Tuning an antibody against a Schlafen AlbA-2 domain

The target is a bacterial Schlafen AlbA-2 domain-containing protein.

Target sequence: MKSETNRIEYKQQLINDLEKEAVAFLNYHEGGIIYIGINKTGKVVGVSDTDGDMLKIKDRLKNNIMPSCTGLFDVAVENLESKDLIKITLASGTEKPY

Starting antibody Fv, numbered sequentially along each chain: VH: QITLKESGPTLVKPTQTLTLTCTFSGFGYDLVLSAISWIRQPPGKALEWLASIYFLDGPRNNPSLKSRLTVTKDTSKNQVVLTMTNMDPVDTATYYCARLMHVSGYFFVIDVWGQGTLVTVSS VL: DIQMTQSPSSLSTSVGDRVTITCRASQGIDNVLAWYQQKPGKAPKLLIYAASNLQSGVASRFSGSGSGTDFTFTISSLQPEDVATYFCQQYYRSPLTFGQGTKLEIK

A model of the two together, with the target as the first chain:
């Protein structure tokens, strides 16, 4: 999924408020991007269990957001500074509000 | 100390391709959270955004200029390069590179500008 | 595209006076607006972001307010060094767009 959004968020790790941020981007006209594995100061820290976290992210986005955002997100791995990051790309939602 | 400096030709003929380099320093860890934008200002006219490139992601081009623009980055050289094809006298302007910094609401704002370089397009 | 319209286009006033410049967006941009100062022959300098947040190192006589489509920039007491052109800019939606500028001079 390709996004040309001006809104990008950076997180050190997968946390409890993922769905709130995803909803914000689904309701935004350009969608959004979330990177996991980068702390608040910009240091690349990486993700230790990328496969596990990707499955959790997909499950949470699929099941915890209404209306359904299936087909409106992509979860991928990117490598930076020899560390893995998770990139979540959210499209602008087609059935706003979420 | 954050600095950005534009370099490249100051005179270009119509139809030629302009290549400008933005050399930056002082970003530190902020580099990953930032982007570089190219902005131009024709003499006596409003500023116009051309393109941005996010250091963790990729480019964003002004749709009004579509395929004329290419922006690339090389973080090992602290450089961002703008290429603009098919230059015309109306493209005469001062060209700036500027840093976009991540701020609240997940948006990016220009917080530091380069000094600018005047590019004249004429025969 | 979101058009940004500034008023006035130029302004001539005295040291110590209160200066007010307005900026109108053609559609709602929440508070996602910045103000820049550009002195002759110099690059723009960020003064205010998020409509009202003063950038670090910027004098407290500068302020901003507004949300949605209507925004105001104020200099509480004009100083000689404030002679410049002032621009608003929305960073809410691509393409990023700027107001045409307000040229401020001293009588």
């Amino acid at each position: 999924m390709k996004s040309e959004t001006n809104r990008i968020e950076y997180k050190q790790q997968l946390i409890n408020d993922l769905e709130k941020e995803a909803v914000a981007f689904l309701n935004y006209h350009e969608g959004g991007i979330i990177y996991i594995g980068i702390n608040k100061t910009g240091k690349v820290v990486g993700v230790s269990d990328t496969d596990g976290d990707m499955l959790k992210i997909k499950d949470r986005l699929k099941n915890n957001i209404m209306p359904s955002c299936t087909g409106l997100f992509d979860v991928a791995v990117e490598n930076l500074e020899s560390k893995d990051l998770i990139k979540i790309t959210l499209a602008s939602g087609t059935e706003k509000p979420y | 100390q954050i600095t950005l400096k534009e370099s490249g030709p100051t005179l270009v003929k119509p139809t030629q391709t302009l290549t400008l380099t933005c050399t930056f320093s002082g970003f530190g860890y902020d580099l990953v959270l930032s982007a570089i934008s190219w902005i131009r200002q024709p003499p006596g006219k409003a500023l116009e955004w051309l393109a941005s490139i996010y250091f963790l992601d990729g480019p964003r081009n002004n749709p009004s200029l579509k395929s004329r623009l290419t922006v690339t980055k090389d973080t090992s050289k602290n450089q961002v390069v703008l290429t603009m094809t098919n230059m015309d006298p109306v493209d005469t302007a001062t060209y700036y590179c500027a840093r976009l910094m991540h701020v609240s609401g997940y948006f990016f704002v220009i917080d530091v500008w380069g000094q600018g370089t005047l590019v004249t397009v004429s025969s | 595209d979101i058009q940004m319209t500034q008023s006035p286009s130029s302004l001539s006033t005295s040291v110590g006076d209160r200066v007010t410049i307005t900026c109108r967006a053609s559609q709602g941009i929440d508070n996602v607006l910045a103000w820049y100062q550009q002195k002759p022959g110099k690059a723009p300098k960020l003064l205010i972001y998020a409509a009202s947040n003063l950038q670090s190192g910027v004098a407290s006589r500068f302020s901003g307010s507004g949300s949605g489509t209507d925004f105001t920039f104020t200099i509480s007491s004009l100083q000689p060094e404030d002679v410049a052109t002032y621009f608003c800019q929305q960073y809410y939606r691509s393409p990023l767009t700027f107001g045409q500028g307000t040229k401020l001079e001293i009588k």

Every structure and binding change here is a computed prediction rather than a measurement.

1. Heavy L33 rests against target Y10 and G42. Would you expect heavy L33F to push affinity up or down? Down, the prediction says. The candidate has no reliable pose to inspect, but a rigid ring may be too bulky for the space leucine fills.

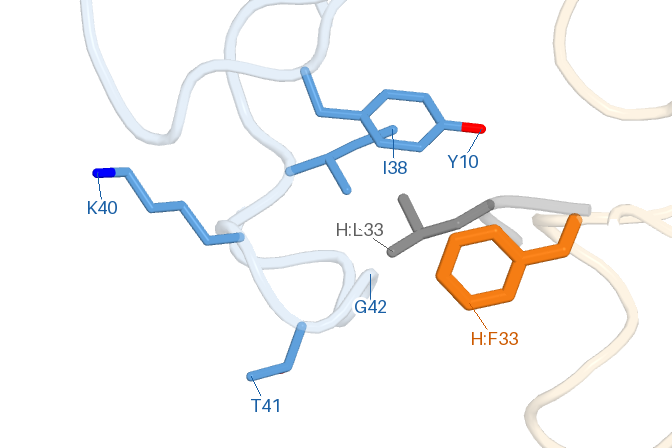
Heavy L33F, with the old side chain gray, the new one orange, and target residues including Y10 and G42 blue. Dashes in these pictures mark polar contacts in a single prediction; the description keeps to bonds found in a majority of the models.

2. Heavy Y54 hydrogen-bonds to target N6 and leans on target I8. Is the binder improved by heavy Y54T? It appears not; predicted binding worsens sharply. The new contacts are uncertain, though threonine is probably too short to cover I8 as the ring does.

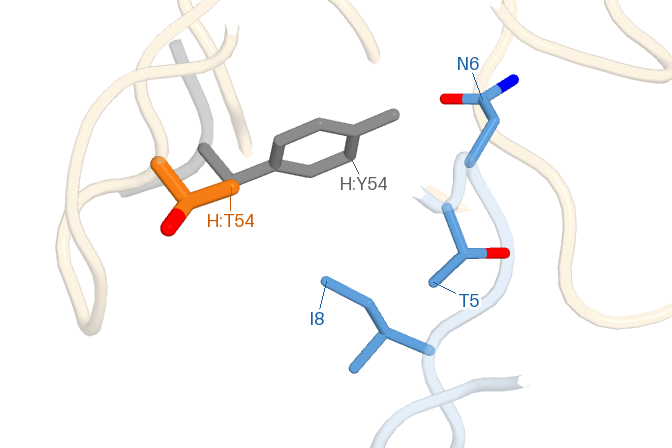
Heavy Y54T beside target T5, N6 and I8.

3. Heavy D57 forms a salt bridge with target K87 and a hydrogen bond with target Y35. What happens if we go with heavy D57H? Modelled binding gets much weaker, and no dependable pose emerges. Losing the negative charge opposite the lysine is the likely cost.

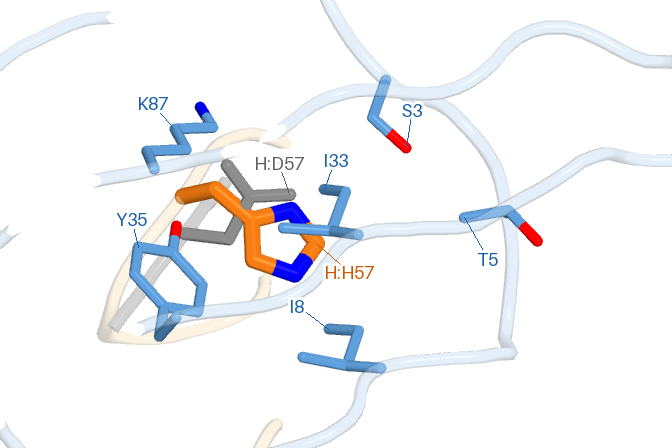
Heavy D57H near target Y35 and K87.

4. Heavy H102 hydrogen-bonds to the backbone of target I8 and lies against target Y10. Does heavy H102K raise or lower affinity? It lowers predicted affinity a lot. The pose is unresolved, but a flexible, charged chain may be a poor substitute for a flat ring beside Y10.

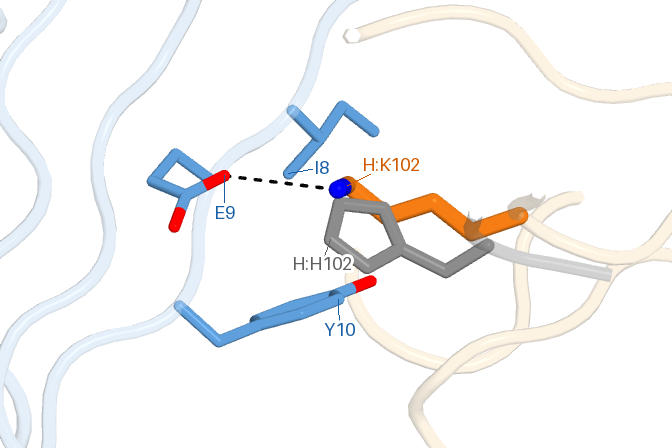
Heavy H102K with target I8, E9 and Y10.

5. Heavy Y106, in CDR-H3, touches target R7, E9, E21 and F25, hydrogen-bonds to E21, and pairs backbone to backbone with target I8. Does heavy Y106G improve the binder? It appears so, by a wide predicted margin, and this becomes the running best. Glycine keeps the I8 bond and adds a backbone hydrogen bond to E9, while heavy L33 picks up target T41. Shedding the ring may let the loop settle against the target's strand, outweighing the lost side-chain contacts.

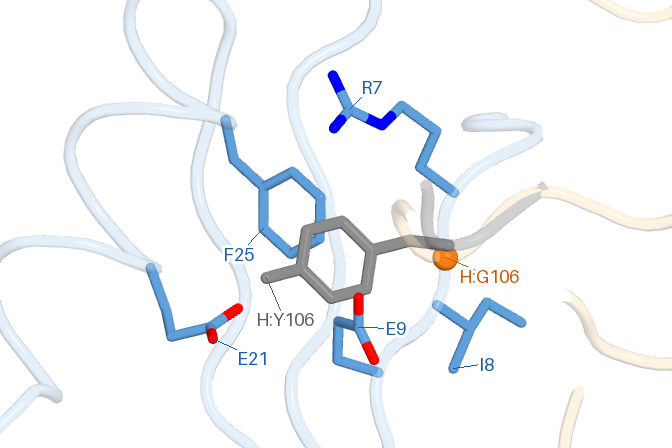
Heavy Y106G among target R7, I8, E9, E21 and F25.

6. Heavy R60 hydrogen-bonds to the backbone of target E4 and T5 and rests on E4. What does heavy R60M do to binding? Little, in the prediction, so arginine stays. Methionine lies along target E4, T5 and N6. Heavy L56 trades target Y10 for L80, and light S94 gains a hydrogen bond to target E30. The new contacts may offset the lost ones.

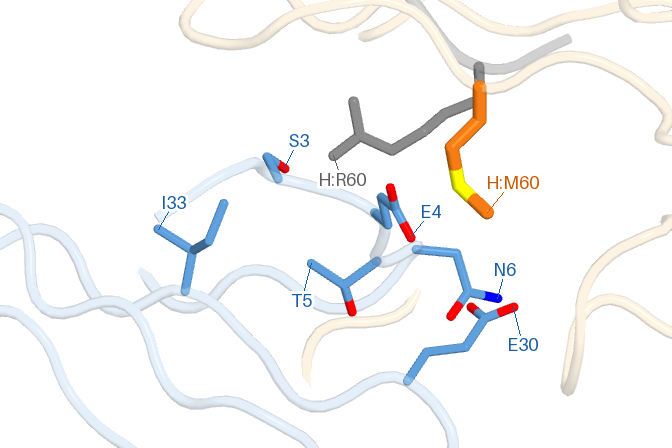
Heavy R60M alongside target E4, T5 and N6.

7. Heavy H102 holds the target's I8 backbone and Y10 ring. Which way does heavy H102Y move affinity? Neither way, the prediction suggests, and histidine stays. Tyrosine keeps Y10 and both touches and hydrogen-bonds to target E9. Heavy V32 shifts from target I38 to G42 and gains a backbone hydrogen bond to Y10. Another polar ring seems acceptable here, even without the I8 bond.

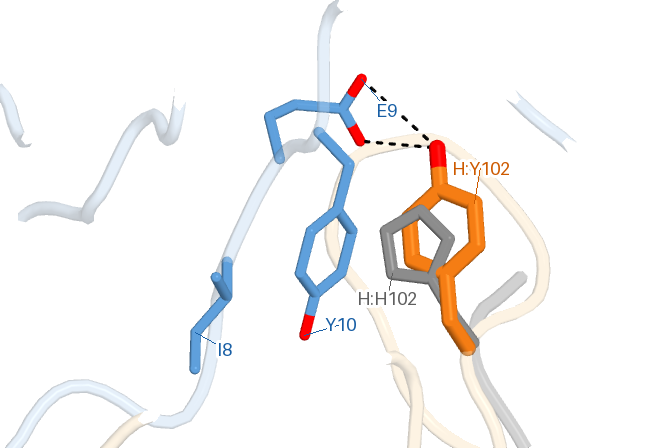
Heavy H102Y with target I8, E9 and Y10.

8. Heavy Y29, in CDR-H1, sits against target K43. Is heavy Y29G an improvement? Apparently not; computed binding hardly changes, and the mutation is set aside. Glycine only grazes target T41 and G42, while heavy V32 moves from target I38 to G42. The ring's contact with K43 probably contributes little.

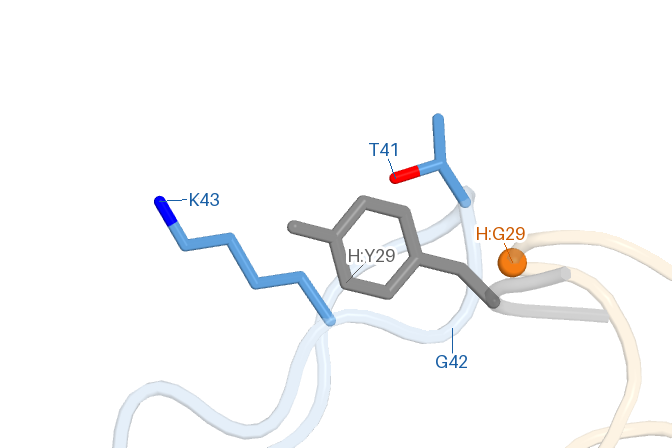
Heavy Y29G near target T41, G42 and K43.

9. Heavy V32, also in CDR-H1, contacts target I38. What happens to binding with heavy V32L? It is predicted to improve, giving a new running best. Leucine keeps I38 and reaches target L80, and heavy L33 adds target I38 and K40. The longer side chain likely buries more of this hydrophobic patch.

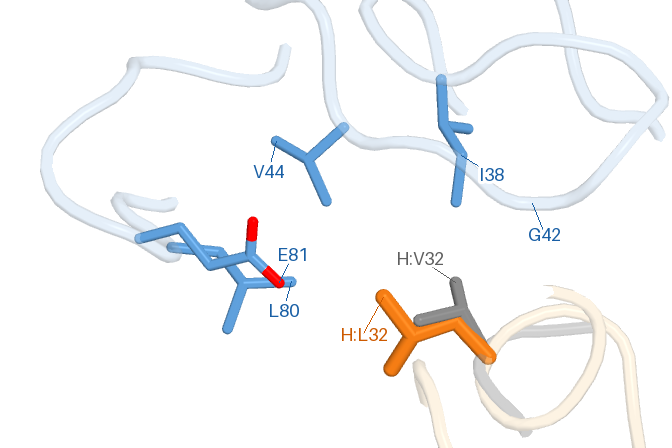
Heavy V32L beside target I38 and L80.

10. Heavy F108 covers target I8 and Y10. Would you guess that heavy F108I sends affinity up or down? Far down, as modelled. There is no trustworthy pose, but the smaller, branched isoleucine probably cannot replace a broad aromatic face against this strand.

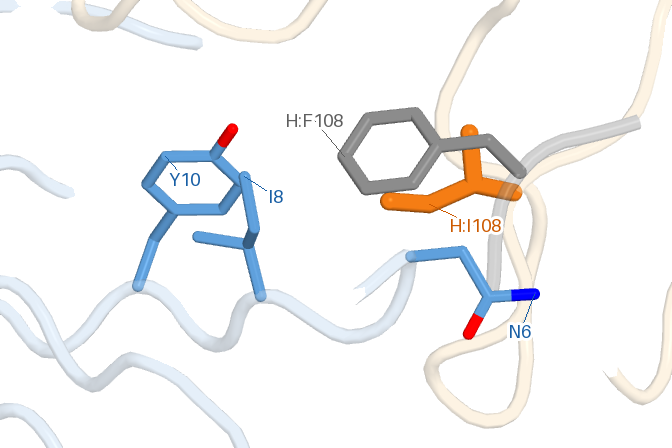
Heavy F108I laid onto the earlier design's pose, with target N6, I8 and Y10.

11. Heavy R60 grips the backbone of target E4 and T5. Is the binder better with heavy R60Q? It appears not; predicted binding falls steeply. Glutamine only brushes target S3 through N6 and E30, although heavy Y54, D57 and P59 gain contacts with S3. Since methionine is tolerated, the position may need a side chain that lies snugly along this loop, which the shorter polar glutamine does less well than arginine.

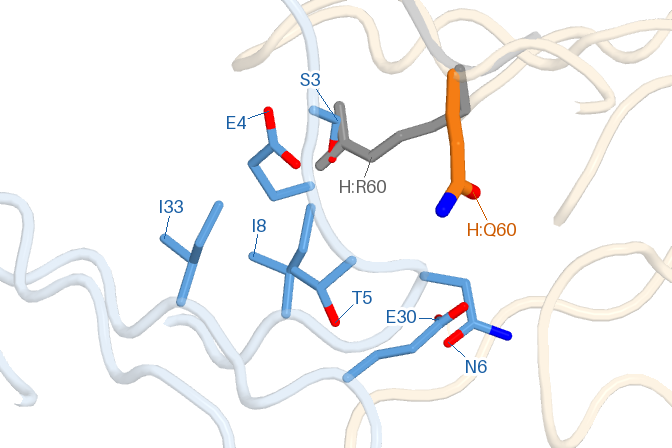
Heavy R60Q near target S3, E4, T5, N6 and E30.

12. Heavy Y29 touches target K43, heavy H102 and F108 both engage target I8 and Y10, and the backbone of light S94 bonds to target E30. What comes of heavy Y29L + heavy H102N + heavy F108Y + light S94R? Computed binding gets much weaker, with no settled pose. Disturbing the contacts at I8 and Y10 is a plausible cause, but no single mutation can be blamed.

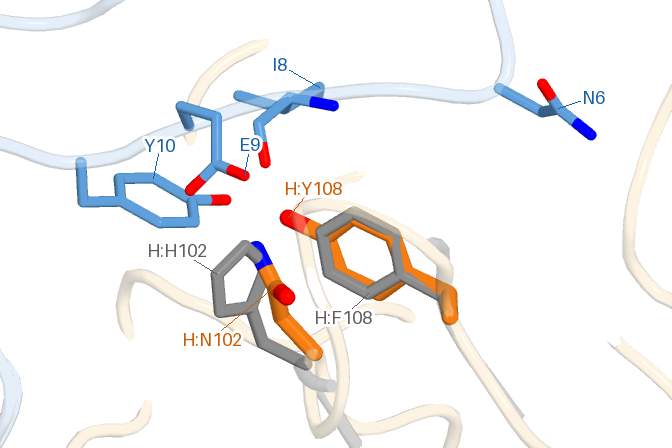
Heavy H102N + heavy F108Y laid onto the earlier design's pose, with target N6, I8, E9 and Y10.

13. Light S94, in CDR-L3, makes a backbone hydrogen bond to target E30. Does light S94N alone push affinity up or down? Neither, by the prediction, so the running best stands. Asparagine merely skims target E4, N6 and E30, suggesting that the original bond is dispensable.

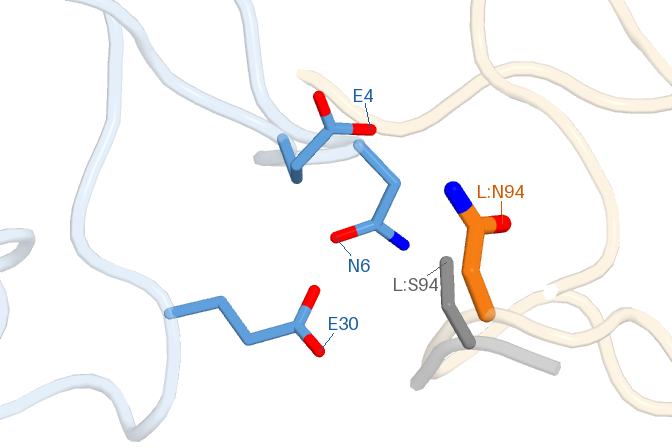
Light S94N beside target E4, N6 and E30.

14. Heavy L56, in CDR-H2, nestles among target Y10, Y35 and I38, with a backbone hydrogen bond to Y35. Does heavy L56F help? It seems not; modelled binding is far worse. Phenylalanine keeps those contacts and adds target L80 and L85, while heavy L32 loses L80. The contacts alone don't explain so large a drop, though the ring may crowd its neighbour.

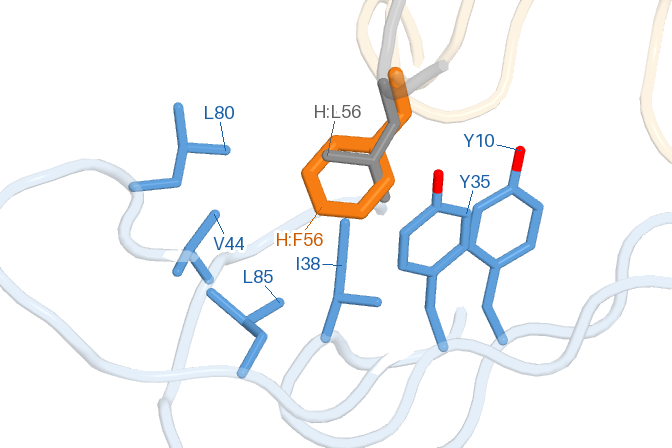
Heavy L56F among target Y10, Y35, I38, L80 and L85.

15. Heavy G106 bonds through its backbone to target I8 and E9. What happens if we choose heavy G106K? Predicted binding weakens greatly, and the pose becomes uncertain. With both lysine and tyrosine well behind glycine, this spot probably needs glycine's tiny size or its backbone freedom.

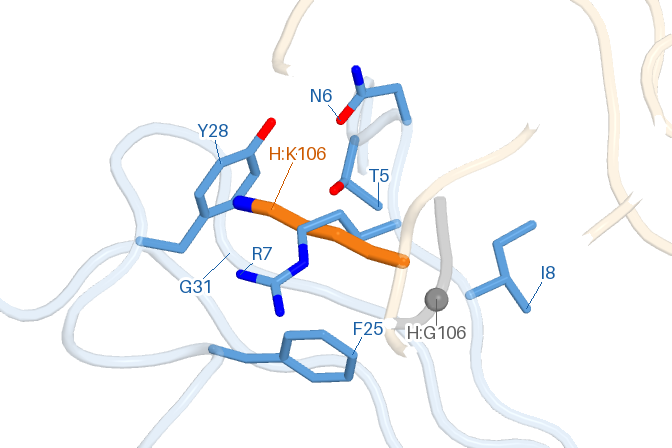
Heavy G106K laid onto the earlier design's pose, near target R7, I8, F25 and Y28.

16. Heavy Y29 meets target K43, and heavy L56 meets target Y10, Y35 and I38. Light N53 has no steady target contact, while light S94 bonds to target E30. Where does heavy Y29G + heavy L56I + light N53T + light S94N take affinity? Up, in the prediction, making this the running best. Heavy I56 keeps leucine's contacts and adds target I8. Heavy G29 and light N94 make only glancing contact, and light T53 has no steady partner. Heavy L32 gains a backbone hydrogen bond to target Y10 but loses I38, and heavy L33 loses target I38 and K40. Since heavy Y29G and light S94N each change little alone, isoleucine's fit is a possible explanation, but no candidate isolates it.

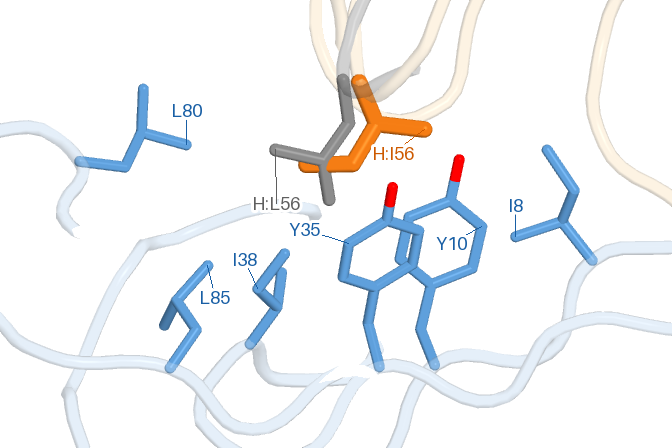
Heavy L56I among target I8, Y10, Y35 and I38.

Candidate 16 is the best overall, with predicted binding far better than the start. It carries heavy Y29G + V32L + L56I + Y106G and light N53T + S94N.

Its sequence: VH: QITLKESGPTLVKPTQTLTLTCTFSGFGGDLLLSAISWIRQPPGKALEWLASIYFIDGPRNNPSLKSRLTVTKDTSKNQVVLTMTNMDPVDTATYYCARLMHVSGGFFVIDVWGQGTLVTVSS VL: DIQMTQSPSSLSTSVGDRVTITCRASQGIDNVLAWYQQKPGKAPKLLIYAASTLQSGVASRFSGSGSGTDFTFTISSLQPEDVATYFCQQYYRNPLTFGQGTKLEIK

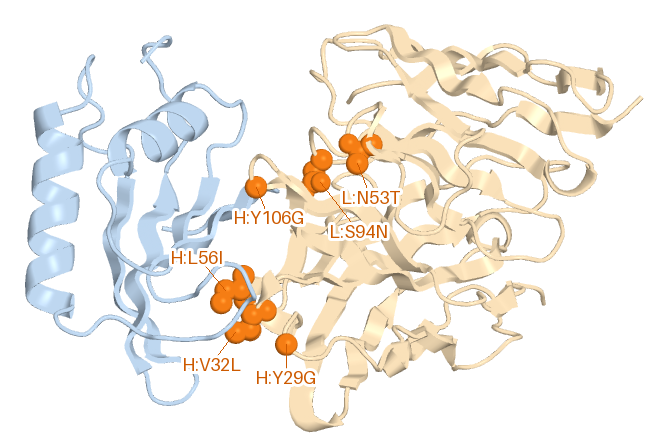
The final complex, with the target pale blue, the binder pale orange, and side chains that differ from the start as orange spheres.

So what does this target want? The predictions favor a CDR-H3 that hydrogen-bonds closely along the target strand from R7 to Y10. That means glycine at heavy 106, a polar ring such as histidine or tyrosine at heavy 102, and phenylalanine at heavy 108. Heavy F107 and light Y92 and R93 cover target Y28 and H29 between them, though no candidate tests these positions.

Across target I8, Y10, Y35, I38 and L80, the predictions favor medium aliphatic side chains: leucine at heavy 32 and 33, and isoleucine or leucine at heavy 56. They also favor tyrosine at heavy 54, aspartate at heavy 57 facing target K87, and arginine or methionine at heavy 60. Heavy 29 and light 94 look more forgiving.

The changes to avoid, by these predictions, are phenylalanine at heavy 33 or 56, lysine at heavy 102, large side chains at heavy 106, glutamine at heavy 60, and losing either the charge at heavy 57 or the rings at heavy 54 and 108.